# Fitting a helical minibinder to a lysozyme

How can a small helical protein grip a surface that mixes acidic side chains, arginines and proline-rich loops? Charged groups need partners that repay the cost of shedding water, while proline rings offer nonpolar surface and no backbone NH to bond with. This site, on a lysozyme from Alphaproteobacteria, presents both demands.

Target sequence: MIVSEEGLEFLVEEEGKEYKAYPDPGPSGYPWTIGVGHTGADVYPGLVWTDEQIREALINDAAVAGSIVNGHVTVPLTQSQFDALVSFVFNIGQGIPGQRDGFVWLRSGYHSTMLRKLNAGDYKGAADEFPKWANPPLPGLIRRRAKEREMFLRGIV

Starting binder, 66 residues: MAYSSRAILRRFQRAIQRLQDNPDLDDPETREEARATAEFARETLGSDDPEDREQARAFLEWLAEQ

Predicted complex (target, then binder):
């Protein structure tokens, strides 16, 4: 599956869109960010993107998140469910065993509860995992997780 | 540089992730991340945007519990 236009629009809304590269507010100033939450070696001070460059980077970054969903989810997904999971992975990442919790891997080395419930065919149980990924409870993350859960449940109708 | 509300949220989310990746406050890099982000949060409490102030307050409350 690939992310829909609605899924891309959701990412723009939740990540913001910036035409000029800006530094991290921390002491190093890194990483620099441009477009829709895009970072990497291709982002440097003074970089300016057009709308087309922003869209192309967003499509590529969303495709990376989408490839993670496609590679690990073993049950059918509606387009809205796929787009919700892409937004989640785009924000949270896939995780790293021993180091970082994410969509696929917990620090424990186990799969996330969301992925395990999803692959067991428990779509409602997977949906209820989204709010648990706003810890610490930053208000912006709480709102985003709720929107992602709503999008995921919309596909169940 | 003025940061958008989404860039501010991204900063706090990154800081939390870095601190959860390396929670050892005896590590100078971890202490500096905590200190720098707390300073940014305190400055952000002065923002005209209530959403930015909410994020900053929530970050500081979380950090105080670490």
């Amino acid at each position: 599956m690939i992310v829909s236009e609605e899924g891309l629009e959701f990412l723009v809304e939740e990540e913001g869109k910036e035409y000029k590269a800006y530094p991290d507010p921390g002491p190093s100033g890194y990483p620099w960010t441009i477009g829709v939450g895009h970072t990497g070696a291709d982002v440097y001070p003074g970089l300016v993107w057009t709308d087309e460059q922003i869209r192309e980077a967003l499509i590529n970054d969303a495709a990376v998140a989408g490839s993670i969903v496609n590679g690990h989810v073993t049950v059918p997904l509606t387009q809205s469910q796929f787009d919700a999971l892409v937004s989640f992975v785009f924000n949270i990442g896939q995780g790293i065993p021993g180091q970082r919790d994410g969509f696929v891997w917990l620090r424990s080395g186990y799969h996330s509860t969301m992925l395990r419930k999803l692959n067991a065919g428990d779509y409602k149980g997977a949906a209820d995992e989204f709010p648990k990924w706003a810890n610490p409870p930053l208000p912006g993350l709480i709102r985003r997780r709720a929107k992602e859960r709503e999008m995921f449940l919309r596909g169940i109708v | 540089m003025a940061y958008s509300s989404r860039a501010i949220l991204r900063r706090f989310q990154r800081a939390i992730q870095r601190l959860q990746d390396n929670p050892d406050l005896d590590d100078p890099e971890t202490r500096e991340e905590a200190r720098a982000t707390a300073e940014f949060a305190r400055e952000t409490l002065g923002s005209d945007d209530p959403e930015d102030r909410e994020q900053a307050r929530a970050f500081l409350e979380w950090l105080a519990e670490q």

All structures and binding effects here are computed, not measured, and could be mistaken.

The binder's first helix runs past target E13, E15, Y22 and D24, its second meets target P25 and P27, and its third lies against target residues P136 to R143. Each step mutates the reference, the best binder so far, which is initially the starting design.

## Step 1: Q55E and A58V

Problem: Describe how the Q55E, A58V variant binds the target compared with the reference.

Solution: It is predicted to bind more tightly. In helix 3, binder A58 touches only target L138, whereas valine also reaches P136 and P137. Binder E55 keeps glutamine's contact with target P139 and its hydrogen bond to the G140 backbone, and adds L138. Fuller coverage of this nonpolar loop probably explains the gain, though the credit cannot be divided. Both mutations enter the reference.

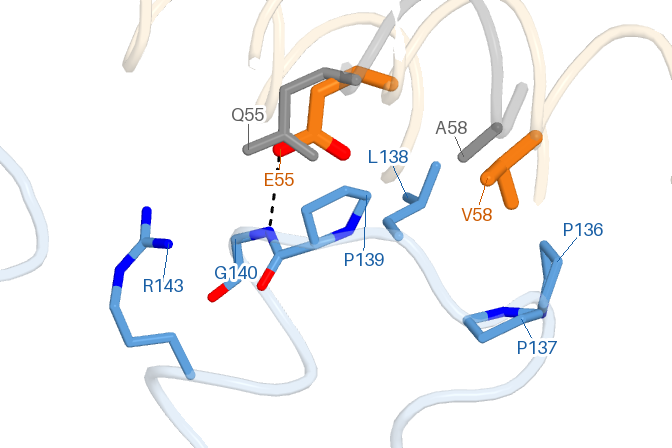
Q55E and A58V beside target P136 to G140 and R143, with old side chains gray, new ones orange and target residues blue. The close-ups each come from a single predicted structure, whose polar contacts are dashed; the text goes by what most predictions agree on, which may be fewer bonds.

## Step 2: E55M and W62V

Problem: Do E55M and W62V help or hurt?

Solution: They hurt predicted binding. Methionine still lies against target L138 and P139 but loses glutamate's hydrogen bond to the G140 backbone. Valine, like tryptophan, touches target P136, with less surface to offer. Either change could be responsible, and the reference stays.

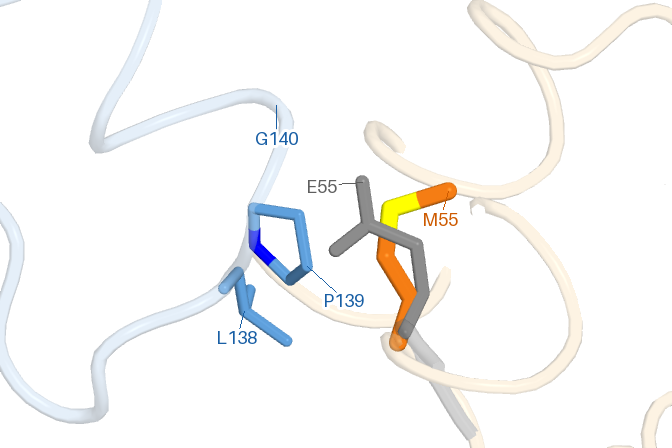
E55M beside target L138, P139 and G140.

## Step 3: Q13T, V58W and W62L

Problem: Is the Q13T, V58W, W62L variant worse at binding than the reference?

Solution: Yes, it is predicted to be far worse. Threonine in helix 1 touches target P136 but gives up glutamine's hydrogen bond to N91. Binder W58 trades valine's hold on target P136 to L138 for P139, while binder L62 moves from target P136 to P137 and L138. The bulky ring may be displacing helix 3.

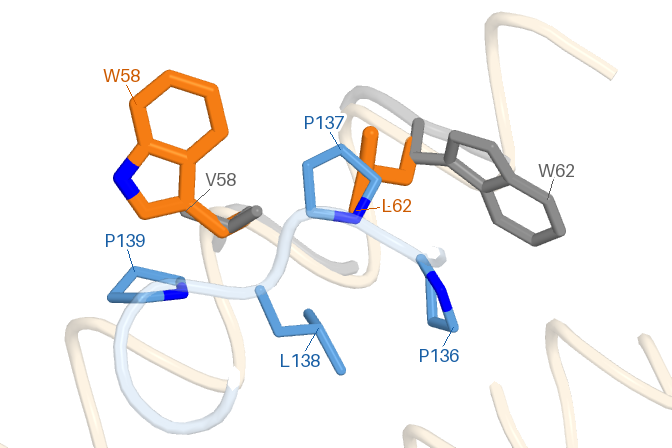
V58W and W62L near target P136 to P139, with the old binder laid onto the new pose.

## Step 4: L9R, F12N and R14H

Problem: Weaker or stronger: the binder with L9R, F12N and R14H?

Solution: Much weaker, by prediction. These helix 1 mutations remove both leucine's and phenylalanine's contacts with target L138, and binder R9 brings a positive charge near target R143. Histidine only grazes target D24, P31 and T33, where arginine makes a salt bridge, a nonpolar contact and a hydrogen bond, respectively. Each change is a plausible liability.

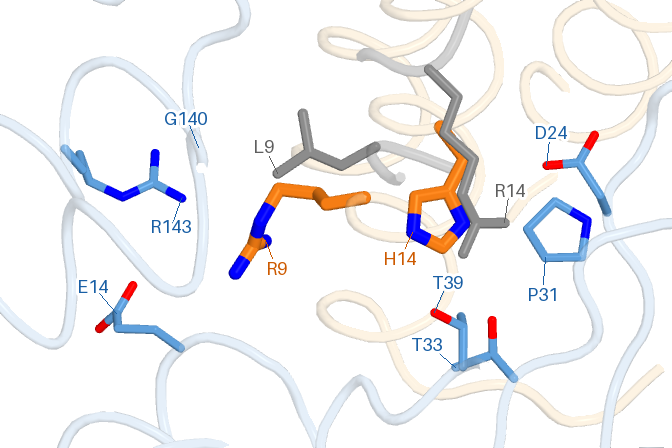
R14H and L9R with target D24, P31, T33, G140 and R143.

## Step 5: L9Y and V58L

Problem: Describe how the L9Y, V58L variant binds compared with the reference.

Solution: It is expected to bind far more weakly. Tyrosine gains hydrogen bonds to target R144 and the E14 backbone but leaves L138. Binder L58 keeps target L138 and exchanges P136 and P137 for P139. The new polar contacts apparently cannot make up for the altered fit around this loop.

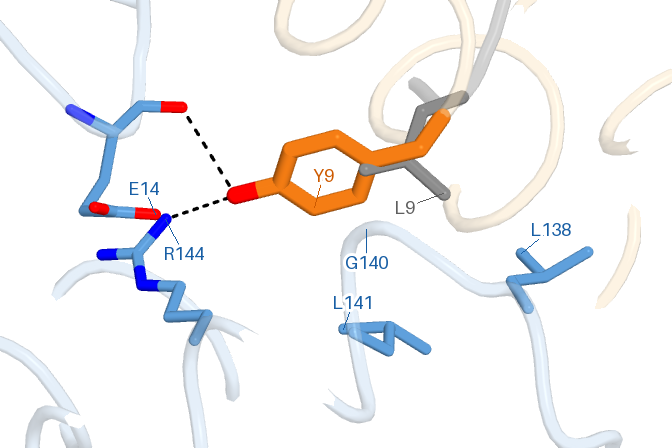
L9Y among target E14, L138, G140, L141 and R144.

## Step 6: R6N and L9E

Problem: Do R6N and L9E help or hurt?

Solution: Neither, as modelled, so the reference stays. Asparagine loses arginine's salt bridge to target E13 but retains a hydrogen bond to the E14 backbone. Glutamate leaves target L138 and bonds to the backbone of G140 and L141. Backbone NH groups suit a carboxylate, so these bonds may offset the losses.

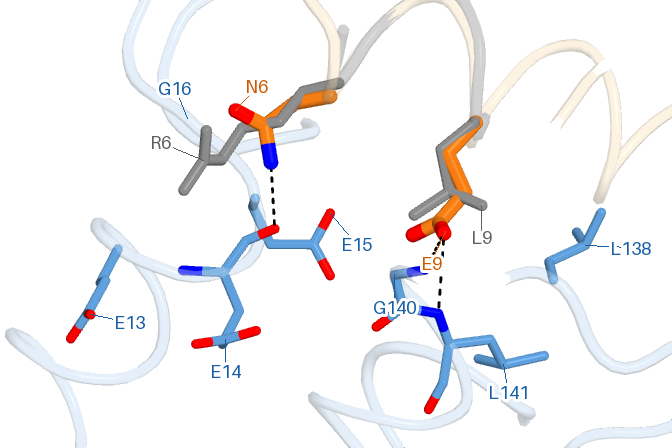
R6N and L9E with target E13 to G16, L138, G140 and L141.

## Step 7: E51K and F59N

Problem: Is the E51K, F59N variant worse at binding than the reference?

Solution: Yes, far worse in the prediction. Binder E51 touches target P139 and forms a salt bridge with R143, and lysine does neither, so charge reversal is a likely cause. Binder position 59 hardly reaches target L138 with either residue, although losing phenylalanine could disturb the binder's own core.

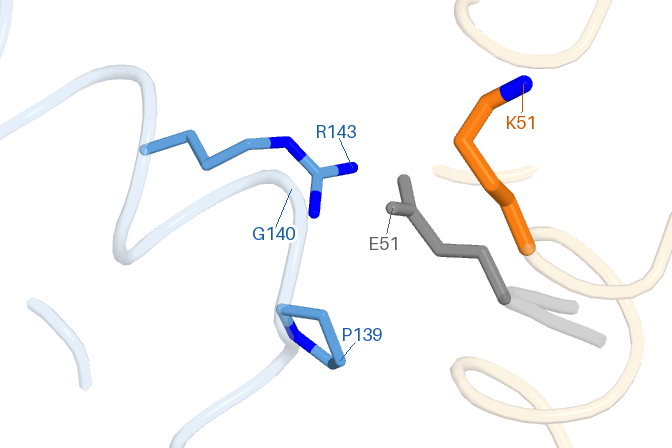
E51K near target P139, G140 and R143.

## Step 8: R10T, F40E and E51Q

Problem: Weaker or stronger: the binder with R10T, F40E and E51Q?

Solution: Neither; predicted binding is about the same, and the reference stays. Threonine loses arginine's bonds to target E15 and Y22, and the contacts do not explain why this is tolerated. Binder E40 meets target P25 as phenylalanine does. Binder Q51 replaces the salt bridge to target R143 with a hydrogen bond, suggesting that a neutral acceptor can serve there.

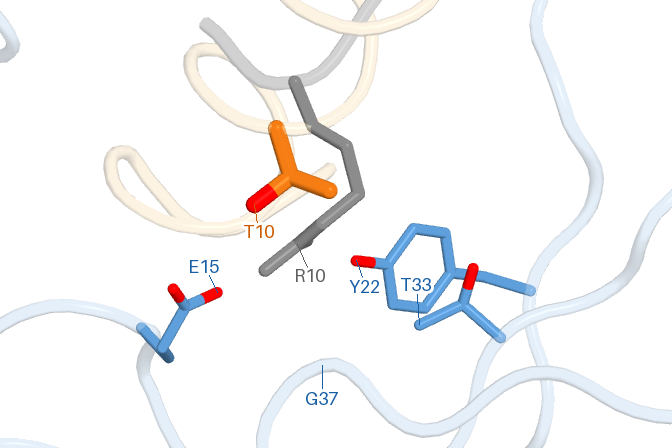
R10T with target E15, Y22, T33 and G37.

## Step 9: E55V and V58W

Problem: Describe how the E55V, V58W variant binds compared with the reference.

Solution: Its computed binding is far weaker. Binder V55 keeps target L138 but loses P139 and the G140 hydrogen bond. Tryptophan now spans target P136 to P139 and bonds to the P137 backbone, yet binder R6 loses its salt bridge to target E13. Extra contact at one spot may come at the expense of the fit elsewhere.

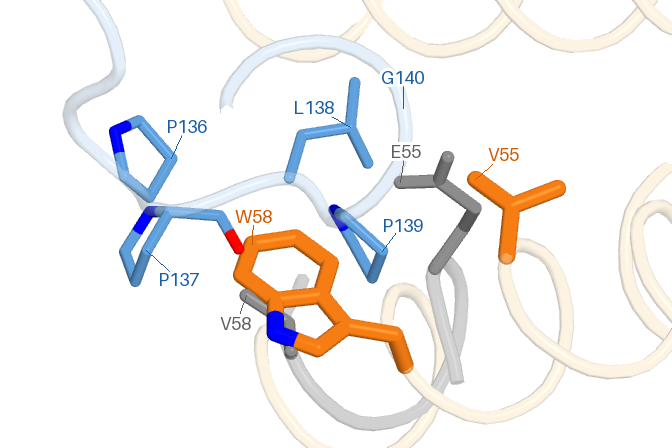
V58W and E55V along target P136 to G140.

## Step 10: F12L, Q20A and D21P

Problem: Do F12L, Q20A and D21P help or hurt?

Solution: They hurt predicted binding greatly. Leucine loses phenylalanine's contact with target L138, and binder position 20 loses its backbone hydrogen bond to target R107. Proline gives up aspartate's salt bridge to target R100 and meets W133 and N135 instead. The whole binder shifts, perhaps because proline distorts the end of helix 1.

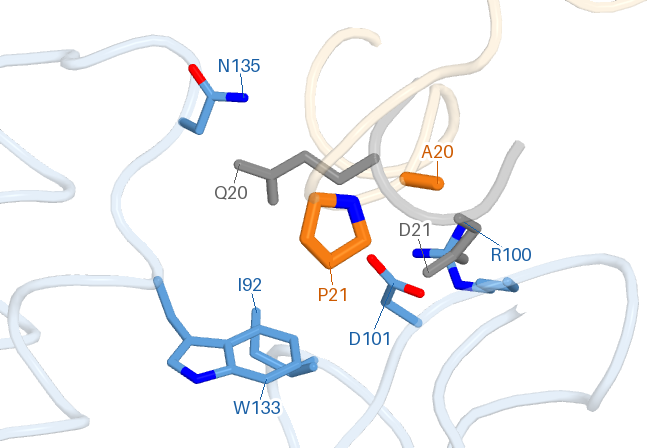
D21P and Q20A near target R100, W133 and N135, with the old binder laid onto the new pose.

## Step 11: Y3I, L9F and R11W

Problem: Is the Y3I, L9F, R11W variant worse at binding than the reference?

Solution: Yes, it is modelled as worse. Isoleucine in the opening loop touches target Y22 in place of P25, and phenylalanine trades target L138 for L141. Tryptophan rests on target Y22 and P25 but cannot form arginine's salt bridge to D24. No single loss can be blamed, though an aromatic at binder position 9 again misses target L138.

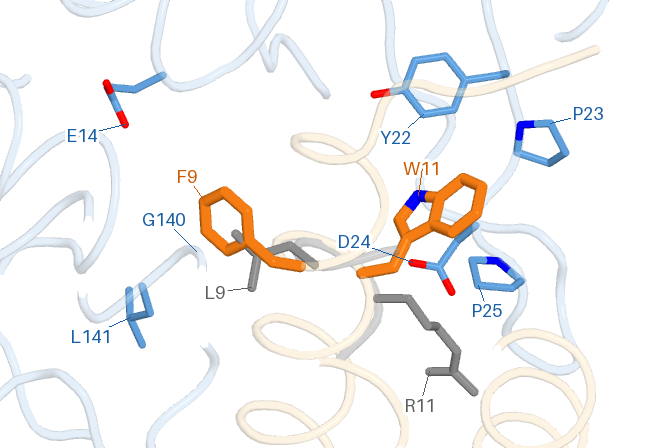
R11W and L9F with target Y22 to P25, G140 and L141.

## Step 12: A7Q, R11Y and A36S

Problem: Weaker or stronger: the binder with A7Q, R11Y and A36S?

Solution: Stronger, by prediction. Glutamine keeps alanine's contact with target Y22 and adds a hydrogen bond to E18. Tyrosine lies against target D24 and P25, and serine in helix 2 touches P27 as alanine does. Binder R11 and R14 no longer supply salt bridges to target D24, but binder R18 forms one. The added hydrogen bond and the ring against proline may both contribute. All three mutations join the reference.

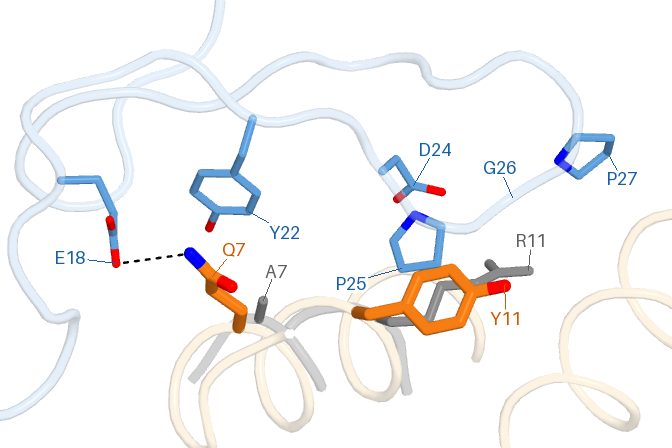
R11Y and A7Q with target E18, Y22 and D24 to P27.

## Step 13: Y11R, R14E and E55N

Problem: Describe how the Y11R, R14E, E55N variant binds compared with the reference.

Solution: It is predicted to bind more weakly. Binder R11 regains its salt bridge to target D24, but glutamate at binder position 14 loses arginine's hydrogen bond to target T33 and finds no lasting partner. Asparagine, shorter than glutamate, only skims target L138 to G140. These losses probably outweigh the restored bridge.

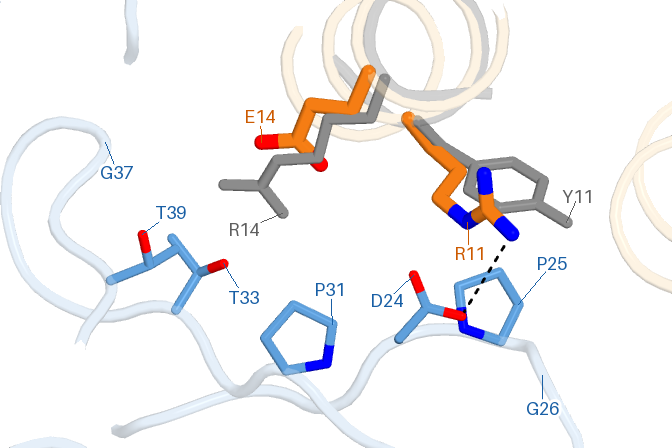
Y11R and R14E near target D24, P25, P31 and T33.

## Step 14: Q7A, Y11R and V58A

Problem: Do Q7A, Y11R and V58A help or hurt?

Solution: They hurt, according to the prediction. Binder A7 lacks the hydrogen bond to target E18, and binder A58 touches target L138 and P139 but misses P136 and P137. Binder R11 and R14 both recover salt bridges to target D24, so adding arginines around that acid seems insufficient to compensate.

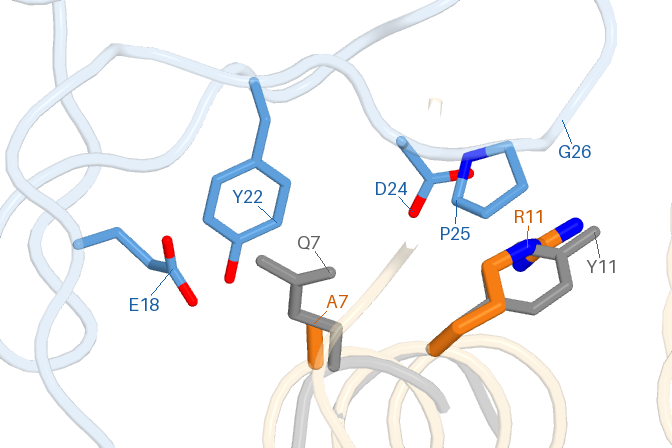
Y11R and Q7A with target E18, Y22, D24 and P25.

## Step 15: R18V and F40L

Problem: Is the R18V, F40L variant worse at binding than the reference?

Solution: Yes, it is expected to be worse. Valine loses arginine's salt bridge to target D24, although binder R14 takes up that role. Leucine scarcely reaches target P25, where phenylalanine rests, and binder Y3 lets go of target Y22, P23 and P25. Thinner coverage of this loop may be the cost.

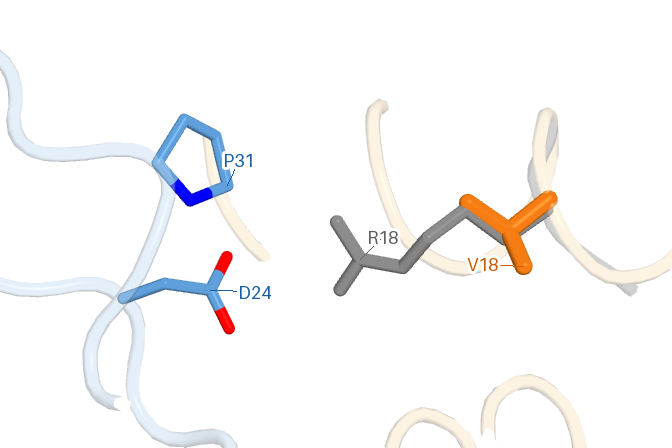
R18V near target D24 and P31.

## Step 16: M1A and E54H

Problem: Weaker or stronger: the binder with M1A and E54H?

Solution: Neither, as computed, and the reference stays. Alanine drops methionine's contacts with target Y22 and P23, while histidine touches P139 as glutamate does. Both positions appear to be peripheral.

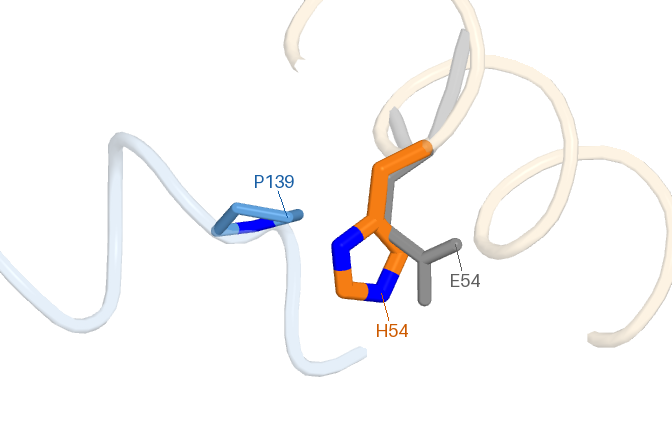
E54H beside target P139.

## What this target wants

The best design comes from step 12 and carries A7Q, R11Y, A36S, Q55E and A58V. Its interface is confidently modelled, and it is predicted to bind far better than the starting design.

Final sequence: MAYSSRQILRYFQRAIQRLQDNPDLDDPETREEARSTAEFARETLGSDDPEDREEARVFLEWLAEQ

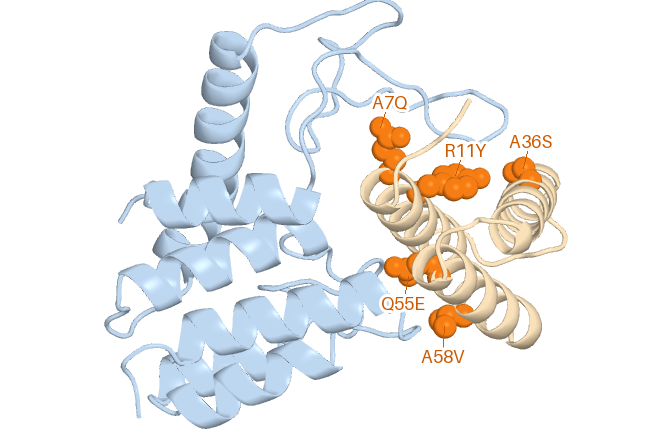
The final complex, with the target pale blue, the binder pale orange and the side chains that differ from the start as orange spheres.

Because every variant combines mutations, the preferences at single positions are inferences.

Along the target's P136 to G140 loop, the predictions favor a compact, branched valine at binder position 58, with L9 and W62 alongside. Binder position 55 appears to need a polar side chain long enough to bond to the target G140 backbone, as glutamate does. Binder position 51 suits glutamate or glutamine facing target R143.

Across the target's E18 to P27 stretch, they favor binder Q7 as a hydrogen-bond partner, Y11 against target P25, and an arginine such as R18 for target D24. They also support keeping binder Q13, R14 and D21, which pair with target N91, T33 and R100. Binder positions 1, 6, 10 and 54 look more forgiving.

The predictions argue against tryptophan or leucine at binder position 58, aromatics at 9, proline at 21, replacing F12, and positive charge at 9 or 51, close to target R143.